Target, a DUF1659 domain-containing protein from the Terrabacteria group: MGKMQLLFSNEVTLDDNRSMRLEYKITENLKADSGEPYYGIQIAKYLGNNVEIDEIKGISYSKDKVEAIIKILYENVVTPISMVEIIDDLITLEAV

Starting binder, a nanobody numbered sequentially along its chain: EVQLVESGGGLVQAGGSLRLSCVASGITKRRKFMAWYRQPPGNERDWVATILGDLTSYADSVKGRFTVSRDNAKNTLYLQMNSLEPEDTATYYCWDYSEEIWGQGTLVTVSS

Structure prediction before any mutation:
Amino acid sequence: MGKMQLLFSNEVTLDDNRSMRLEYKITENLKADSGEPYYGIQIAKYLGNNVEIDEIKGISYSKDKVEAIIKILYENVVTPISMVEIIDDLITLEAV
Amino acid sequence: EVQLVESGGGLVQAGGSLRLSCVASGITKRRKFMAWYRQPPGNERDWVATILGDLTSYADSVKGRFTVSRDNAKNTLYLQMNSLEPEDTATYYCWDYSEEIWGQGTLVTVSS
Repeated sequence: MGKMQLLFSNEVTLDDNRSMRLEYKITENLKADSGEPYYGIQIAKYLGNNVEIDEIKGISYSKDKVEAIIKILYENVVTPISMVEIIDDLITLEAV
Repeated sequence: EVQLVESGGGLVQAGGSLRLSCVASGITKRRKFMAWYRQPPGNERDWVATILGDLTSYADSVKGRFTVSRDNAKNTLYLQMNSLEPEDTATYYCWDYSEEIWGQGTLVTVSS
């Protein structure tokens, strides 16, 4: 339904020598009633044959704000589970 | 109404240090998502550093020399600037992503 663009990826070697790859994407969806775009975040984690994906679709109508969030998540190697905890704290206090 | 006021700027010799402060006036419970920008004379405003909760991010040009931090009790955002260079000369602004407001700016001049 929505559009998705990969912004960052990295690969991290874990303490047990497995490689973890992370992909950080911005998502774009349109409001059903207005067609106005709103932006979210998807983080995918690849570790061996396992894939973990979490997404928050509606963070802000500001693409620049969501891109700034994604950049700092990437630089701090935030995983899908951690992203949800971090963003939930922000959304609760930044609702529209 | 929330307003941001920067302070701590001034004239300093190369190699020196300054700490900038950004204080919110008004009632606010949130400044978890903020940034520092700077505008060198005659140039556009450049991103310097961002703080998101406990996470931080820095422009390559300041990494290792500048540290952004937050004192929640004082509602104050800080920028510790070490090993200052003449190219750090600029008006420094704080930005609140949540309120989408700028501060008034504080001038930093680094002499060689």

The site is mostly helical. Target A68, I69, I72, I86, L90 and L93 supply a nonpolar surface, accompanied by basic K65 and K71, polar N76, and acidic E75, D89 and E94. All structures and effects here are computed, not measured, and come from comparing predicted interfaces. Each trial modifies the template, the best design so far, which stays the same unless a replacement is stated.

Trial 1 pairs F33S in CDR1 with Y97Q in CDR3 and is predicted to be strongly deleterious. In the template, binder F33 lies against target K65, A68 and I69, and Y97 against K65 and A68. With both rings replaced by polar groups, no reliable pose emerges, plausibly because this patch loses its cover.

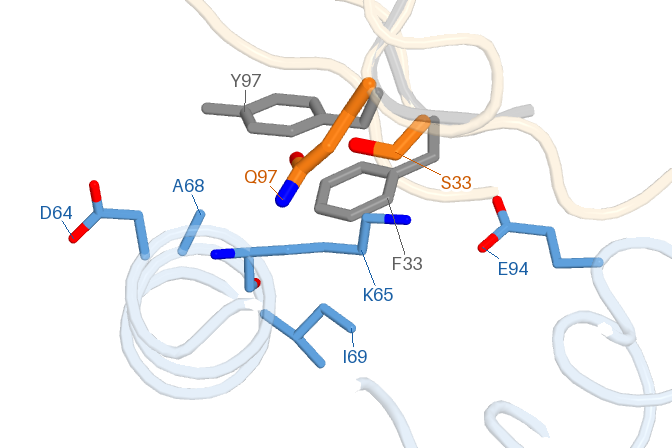
F33S and Y97Q overlaid on the template's pose near target K65, A68 and I69, with old side chains gray, new ones orange and target residues blue. Each close-up shows one of several predicted models, with close polar atoms joined by dashes; some don't hold up in repeat predictions, and the text doesn't count them.

Trial 2, Y97G with S98G in CDR3, comes out behind in the prediction. Binder G97 keeps the backbone hydrogen bond to target K65 but gives up the ring's packing, and G98 loses the serine's hydrogen bond to target E94. Two glycines may also loosen the loop.

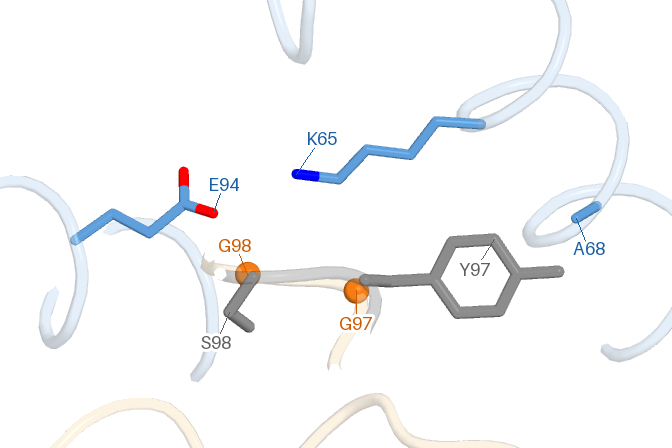
Y97G and S98G with target K65, A68 and E94.

Trial 3 combines R30S in CDR1 with S98M, a pair predicted to be beneficial. Binder S30 still touches target L93 but lacks the arginine's salt bridge to E94 and hydrogen bonds to the target backbone. M98 trades a hydrogen bond to E94 for packing on target L90, which binder F33 now also reaches. Nonpolar contact seems to outweigh the polar losses, and this pair enters the template.

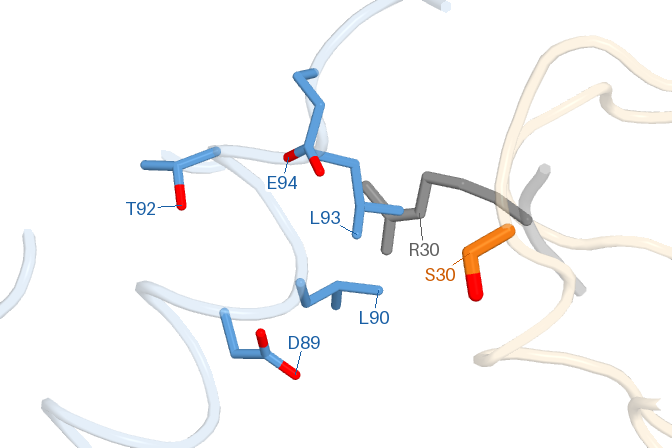
R30S with target L90, L93 and E94.

In trial 4, F33A with Y58K in CDR2 falls far behind in the prediction. Binder F33 covers target A68, I69 and L90, whereas Y58 only grazes target E75. The variant has no dependable pose, and the missing ring at 33 is the likelier cause.

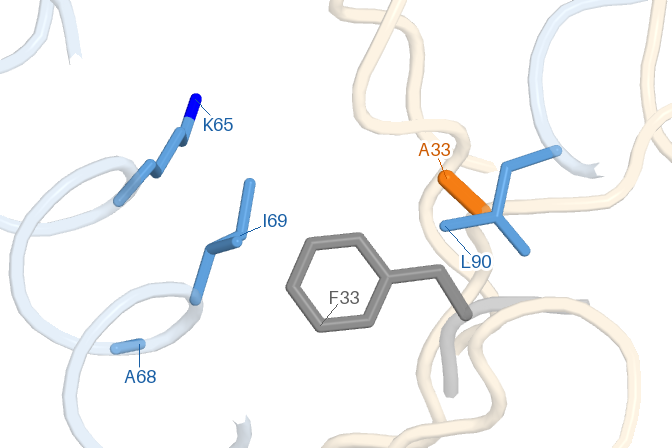
F33A with target A68, I69 and L90.

Trial 5 brings F33V and the CDR2 substitution T56Q, with a strongly deleterious predicted effect. Again the binder cannot be placed reliably. Valine is nonpolar but may be too short to span target I69 and L90. Binder T56 bonds to target N76 through its backbone, which glutamine could in principle do too.

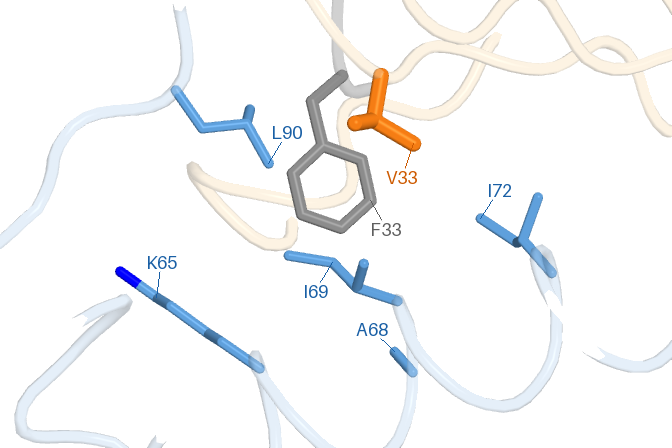
F33V with target A68, I69 and L90.

Trial 6, G53F in CDR2, comes out ahead in the prediction. The glycine makes no lasting contact, while the new ring rests on target I86, D89, L90 and L93. Covering this largely nonpolar patch apparently more than pays for the lost salt bridge between binder K32 and target D89. F53 joins the template.

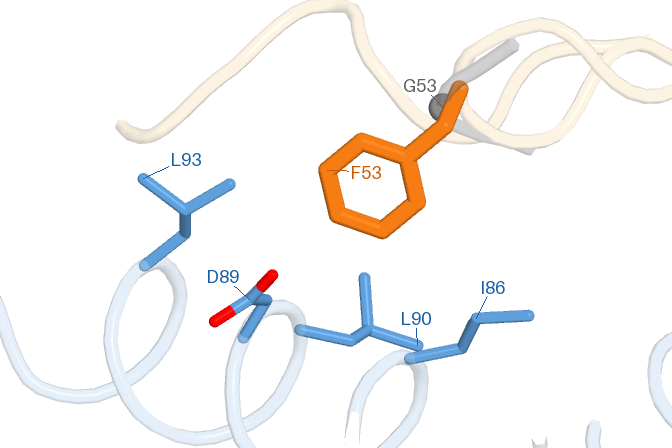
G53F with target I86, D89, L90 and L93.

For trial 7, K32Y in CDR1 with Y58H, the prediction is beneficial. Binder K32 packs only on target L93; the tyrosine extends to E94 as well and hydrogen-bonds to it through its backbone. Binder R31 gains a salt bridge to E94, although binder D96 now sits near that like charge. Position 58 stays peripheral, so Y32 is the probable contributor. Both substitutions are carried forward.

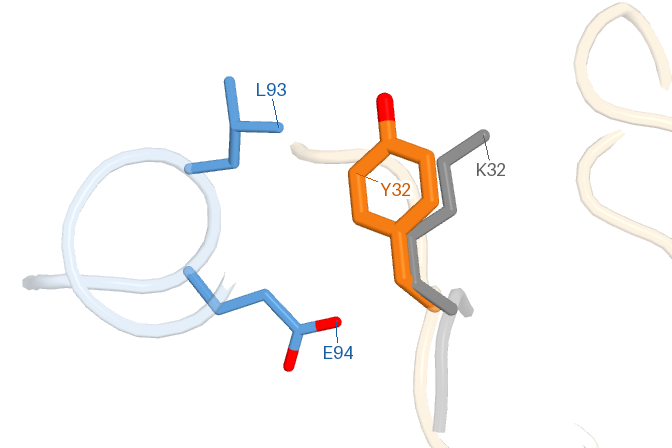
K32Y with target L93 and E94.

M98F, in trial 8, is predicted to be deleterious. The methionine touches target L90 and E94, but the phenylalanine reaches only E94, and binder R31 and Y32 lose their contacts with that glutamate. A flexible chain may fit here better than a rigid ring.

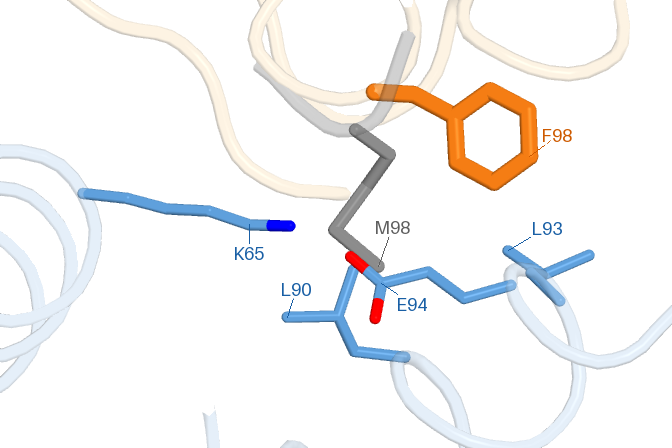
M98F with target L90 and E94.

Trial 9 joins R31H in CDR1 to E100Q in CDR3 and comes out far behind in the prediction. Binder R31 pairs with target E94, and binder E100 with target K65. Neither replacement keeps a stable contact, so both salt bridges go, along with the hold of binder Y32 on E94.

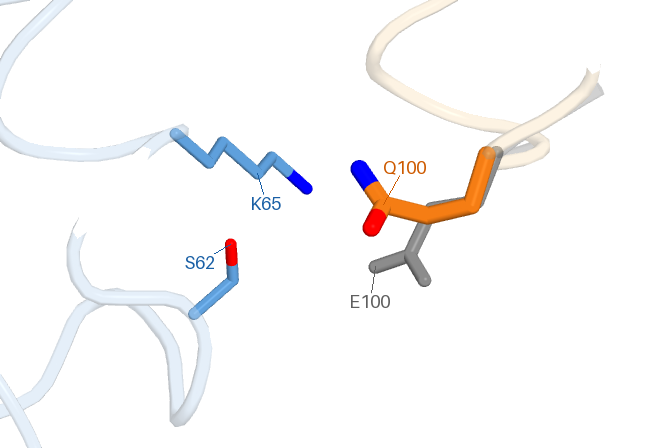
E100Q with target S62 and K65.

In trial 10, F33Y with I51V in CDR2 is strongly deleterious in the prediction. Binder F33 packs on target I69 and L90, while I51 just brushes I72. No convincing pose remains. The added hydroxyl may be hard to bury among nonpolar side chains, though a contribution from V51 cannot be excluded.

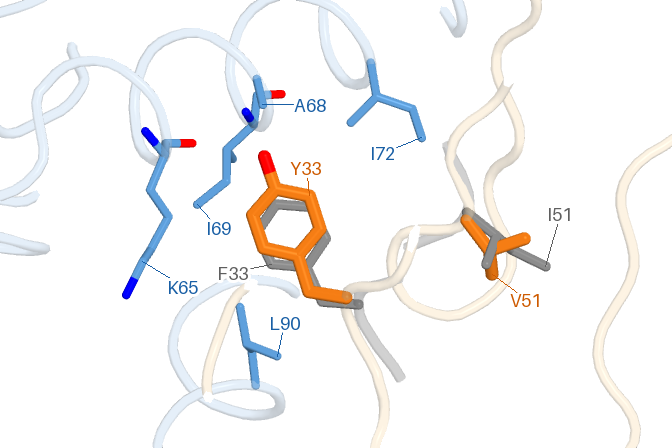
F33Y and I51V overlaid on the template's pose near target I69, I72 and L90.

Trial 11 makes E100Q alone, and the predicted effect is strongly deleterious. The amide is similar in size to the carboxylate but uncharged, and contact with target K65 disappears. The pose shifts, and binder R31 and Y32 let go of target E94. This salt bridge appears to orient the whole binder, and its loss could by itself account for trial 9.

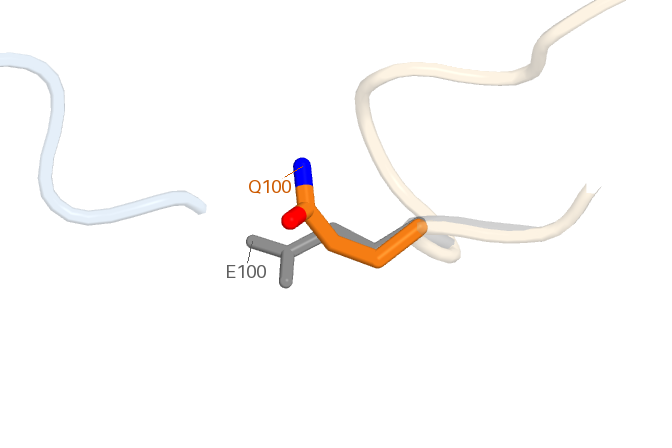
E100Q with the old binder overlaid on the new pose, and no target residue near enough to draw.

Trial 12, F33Q with E100D, lands far behind in the prediction. Glutamine puts a polar group where the ring meets target I69 and L90, and aspartate keeps its charge but has less reach toward target K65. Without a trustworthy pose, the two effects cannot be separated.

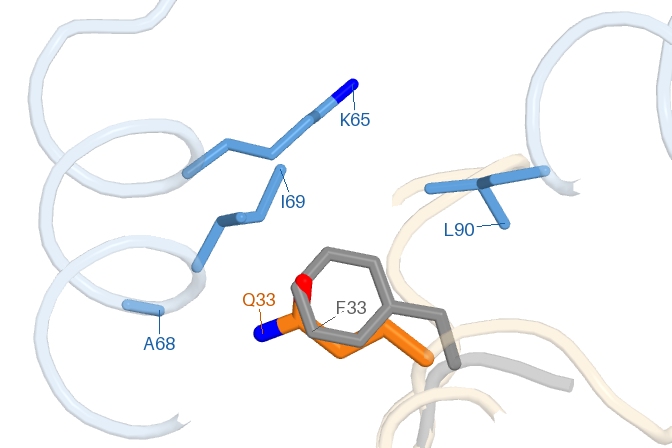
F33Q overlaid on the template's pose near target I69 and L90.

Trial 13 introduces L52Q in CDR2, which is predicted to be strongly deleterious. The leucine nestles against target I72, I86 and L90, and replacing it is enough to leave the pose unresolved. An amide would probably shed water here without finding hydrogen-bond partners.

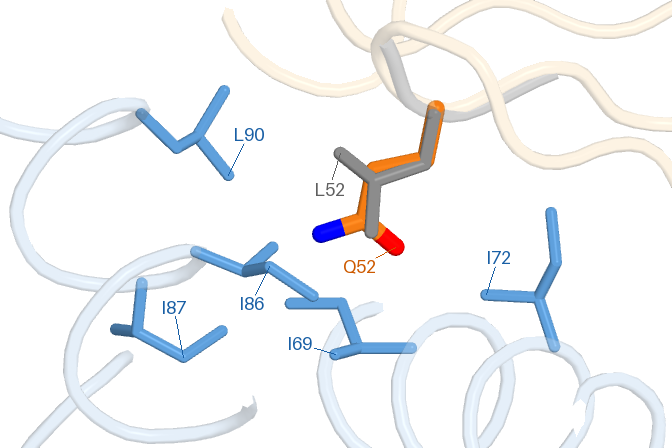
L52Q overlaid on the template's pose near target I72, I86 and L90.

With F53W, trial 14 comes out far behind in the prediction. Tryptophan retains target D89 and L90 but loses I86 and L93, and binder R31 and Y32 disengage from target E94. The larger ring seems unable to settle where phenylalanine does.

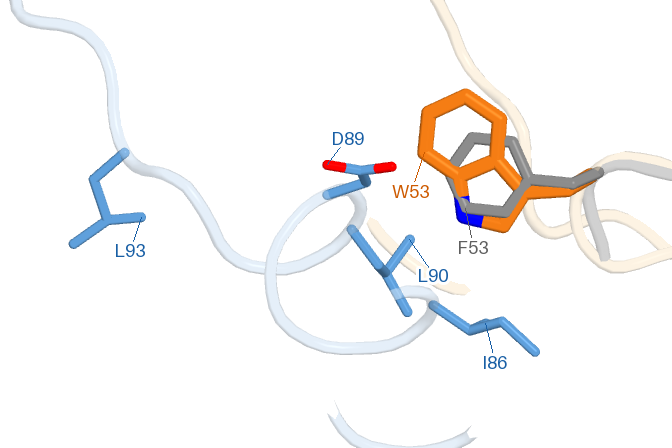
F53W with target I86, D89, L90 and L93.

Trial 15 combines R31L and F53L, and is deleterious in the prediction. Binder L31 cannot form the salt bridge to target E94, and L53 keeps only I86 of the patch that the ring covers. Binder L52 also loses I86, and M98 loses L90. Either substitution could be responsible.

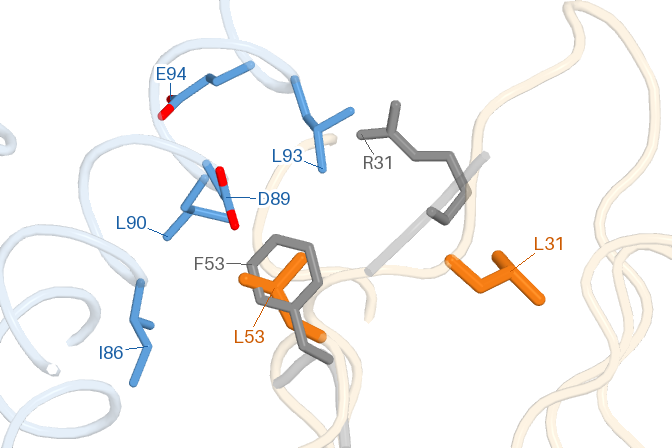
R31L and F53L with target I86, L90, L93 and E94.

Y97F, in trial 16, is predicted to be neutral. Phenylalanine preserves the packing on target K65 and A68 and the backbone hydrogen bond to K65, suggesting that the hydroxyl adds little. The template keeps Y97.

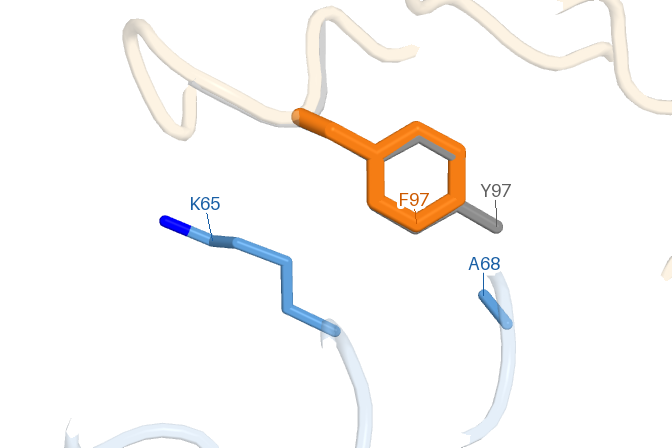
Y97F with target K65 and A68.

Trial 17 pairs Y32F with S57G in CDR2 and trails far behind in the prediction. Binder F32 stays on target L93 but swaps E94 for L90, while R31 loses its salt bridge and F33 loses L90. G57 gives up the serine's packing on target I72 and hydrogen bond to E75. Both regions suffer, so the cause is not isolated.

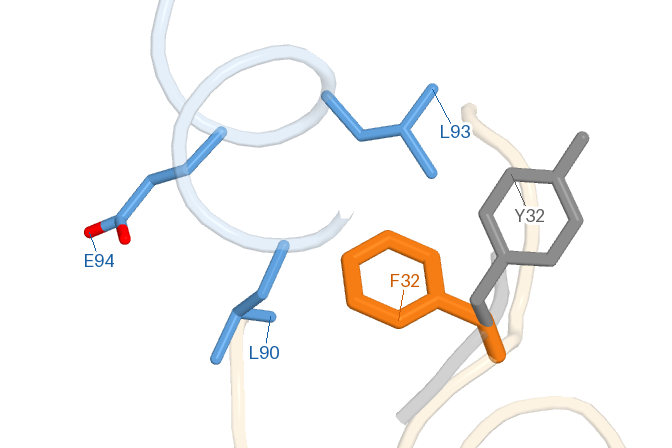
Y32F with target L90, L93 and E94.

The best design is the template from trial 7, carrying R30S, K32Y, G53F, Y58H and S98M. It comes out far ahead of the start in the prediction, with a confidently modelled interface.

Final sequence: EVQLVESGGGLVQAGGSLRLSCVASGITKSRYFMAWYRQPPGNERDWVATILFDLTSHADSVKGRFTVSRDNAKNTLYLQMNSLEPEDTATYYCWDYMEEIWGQGTLVTVSS

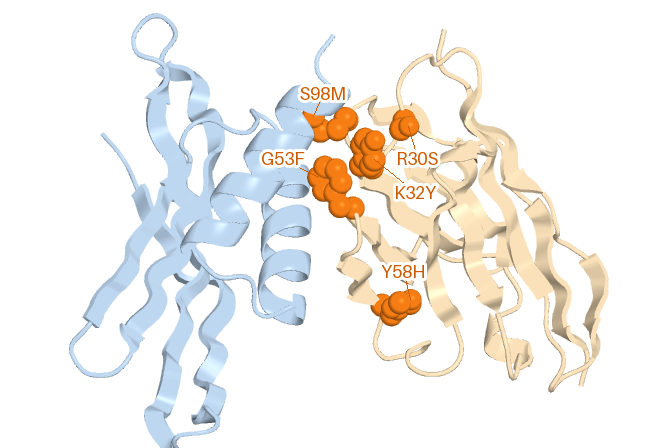
The final complex, with the target pale blue, the binder pale orange and side chains that differ from the start as orange spheres.

Against this target, the predictions favor close-fitting nonpolar side chains over I69, I72, I86, L90 and L93. On the binder these are leucine at 52, phenylalanine at 53, flexible methionine at 98 and phenylalanine at 33. Every variant at 33 loses its pose, although each also carries a second substitution. At 97, tyrosine or phenylalanine serves equally well against target K65 and A68.

Around that core, the predictions favor binder E100 paired with target K65. With less direct evidence, they also favor binder R31 and Y32 against target E94, and S57 against target I72 and E75. The changes they argue against are polar groups in the nonpolar core, removal of the charge at 100, and extra bulk such as tryptophan at 53 or phenylalanine at 98.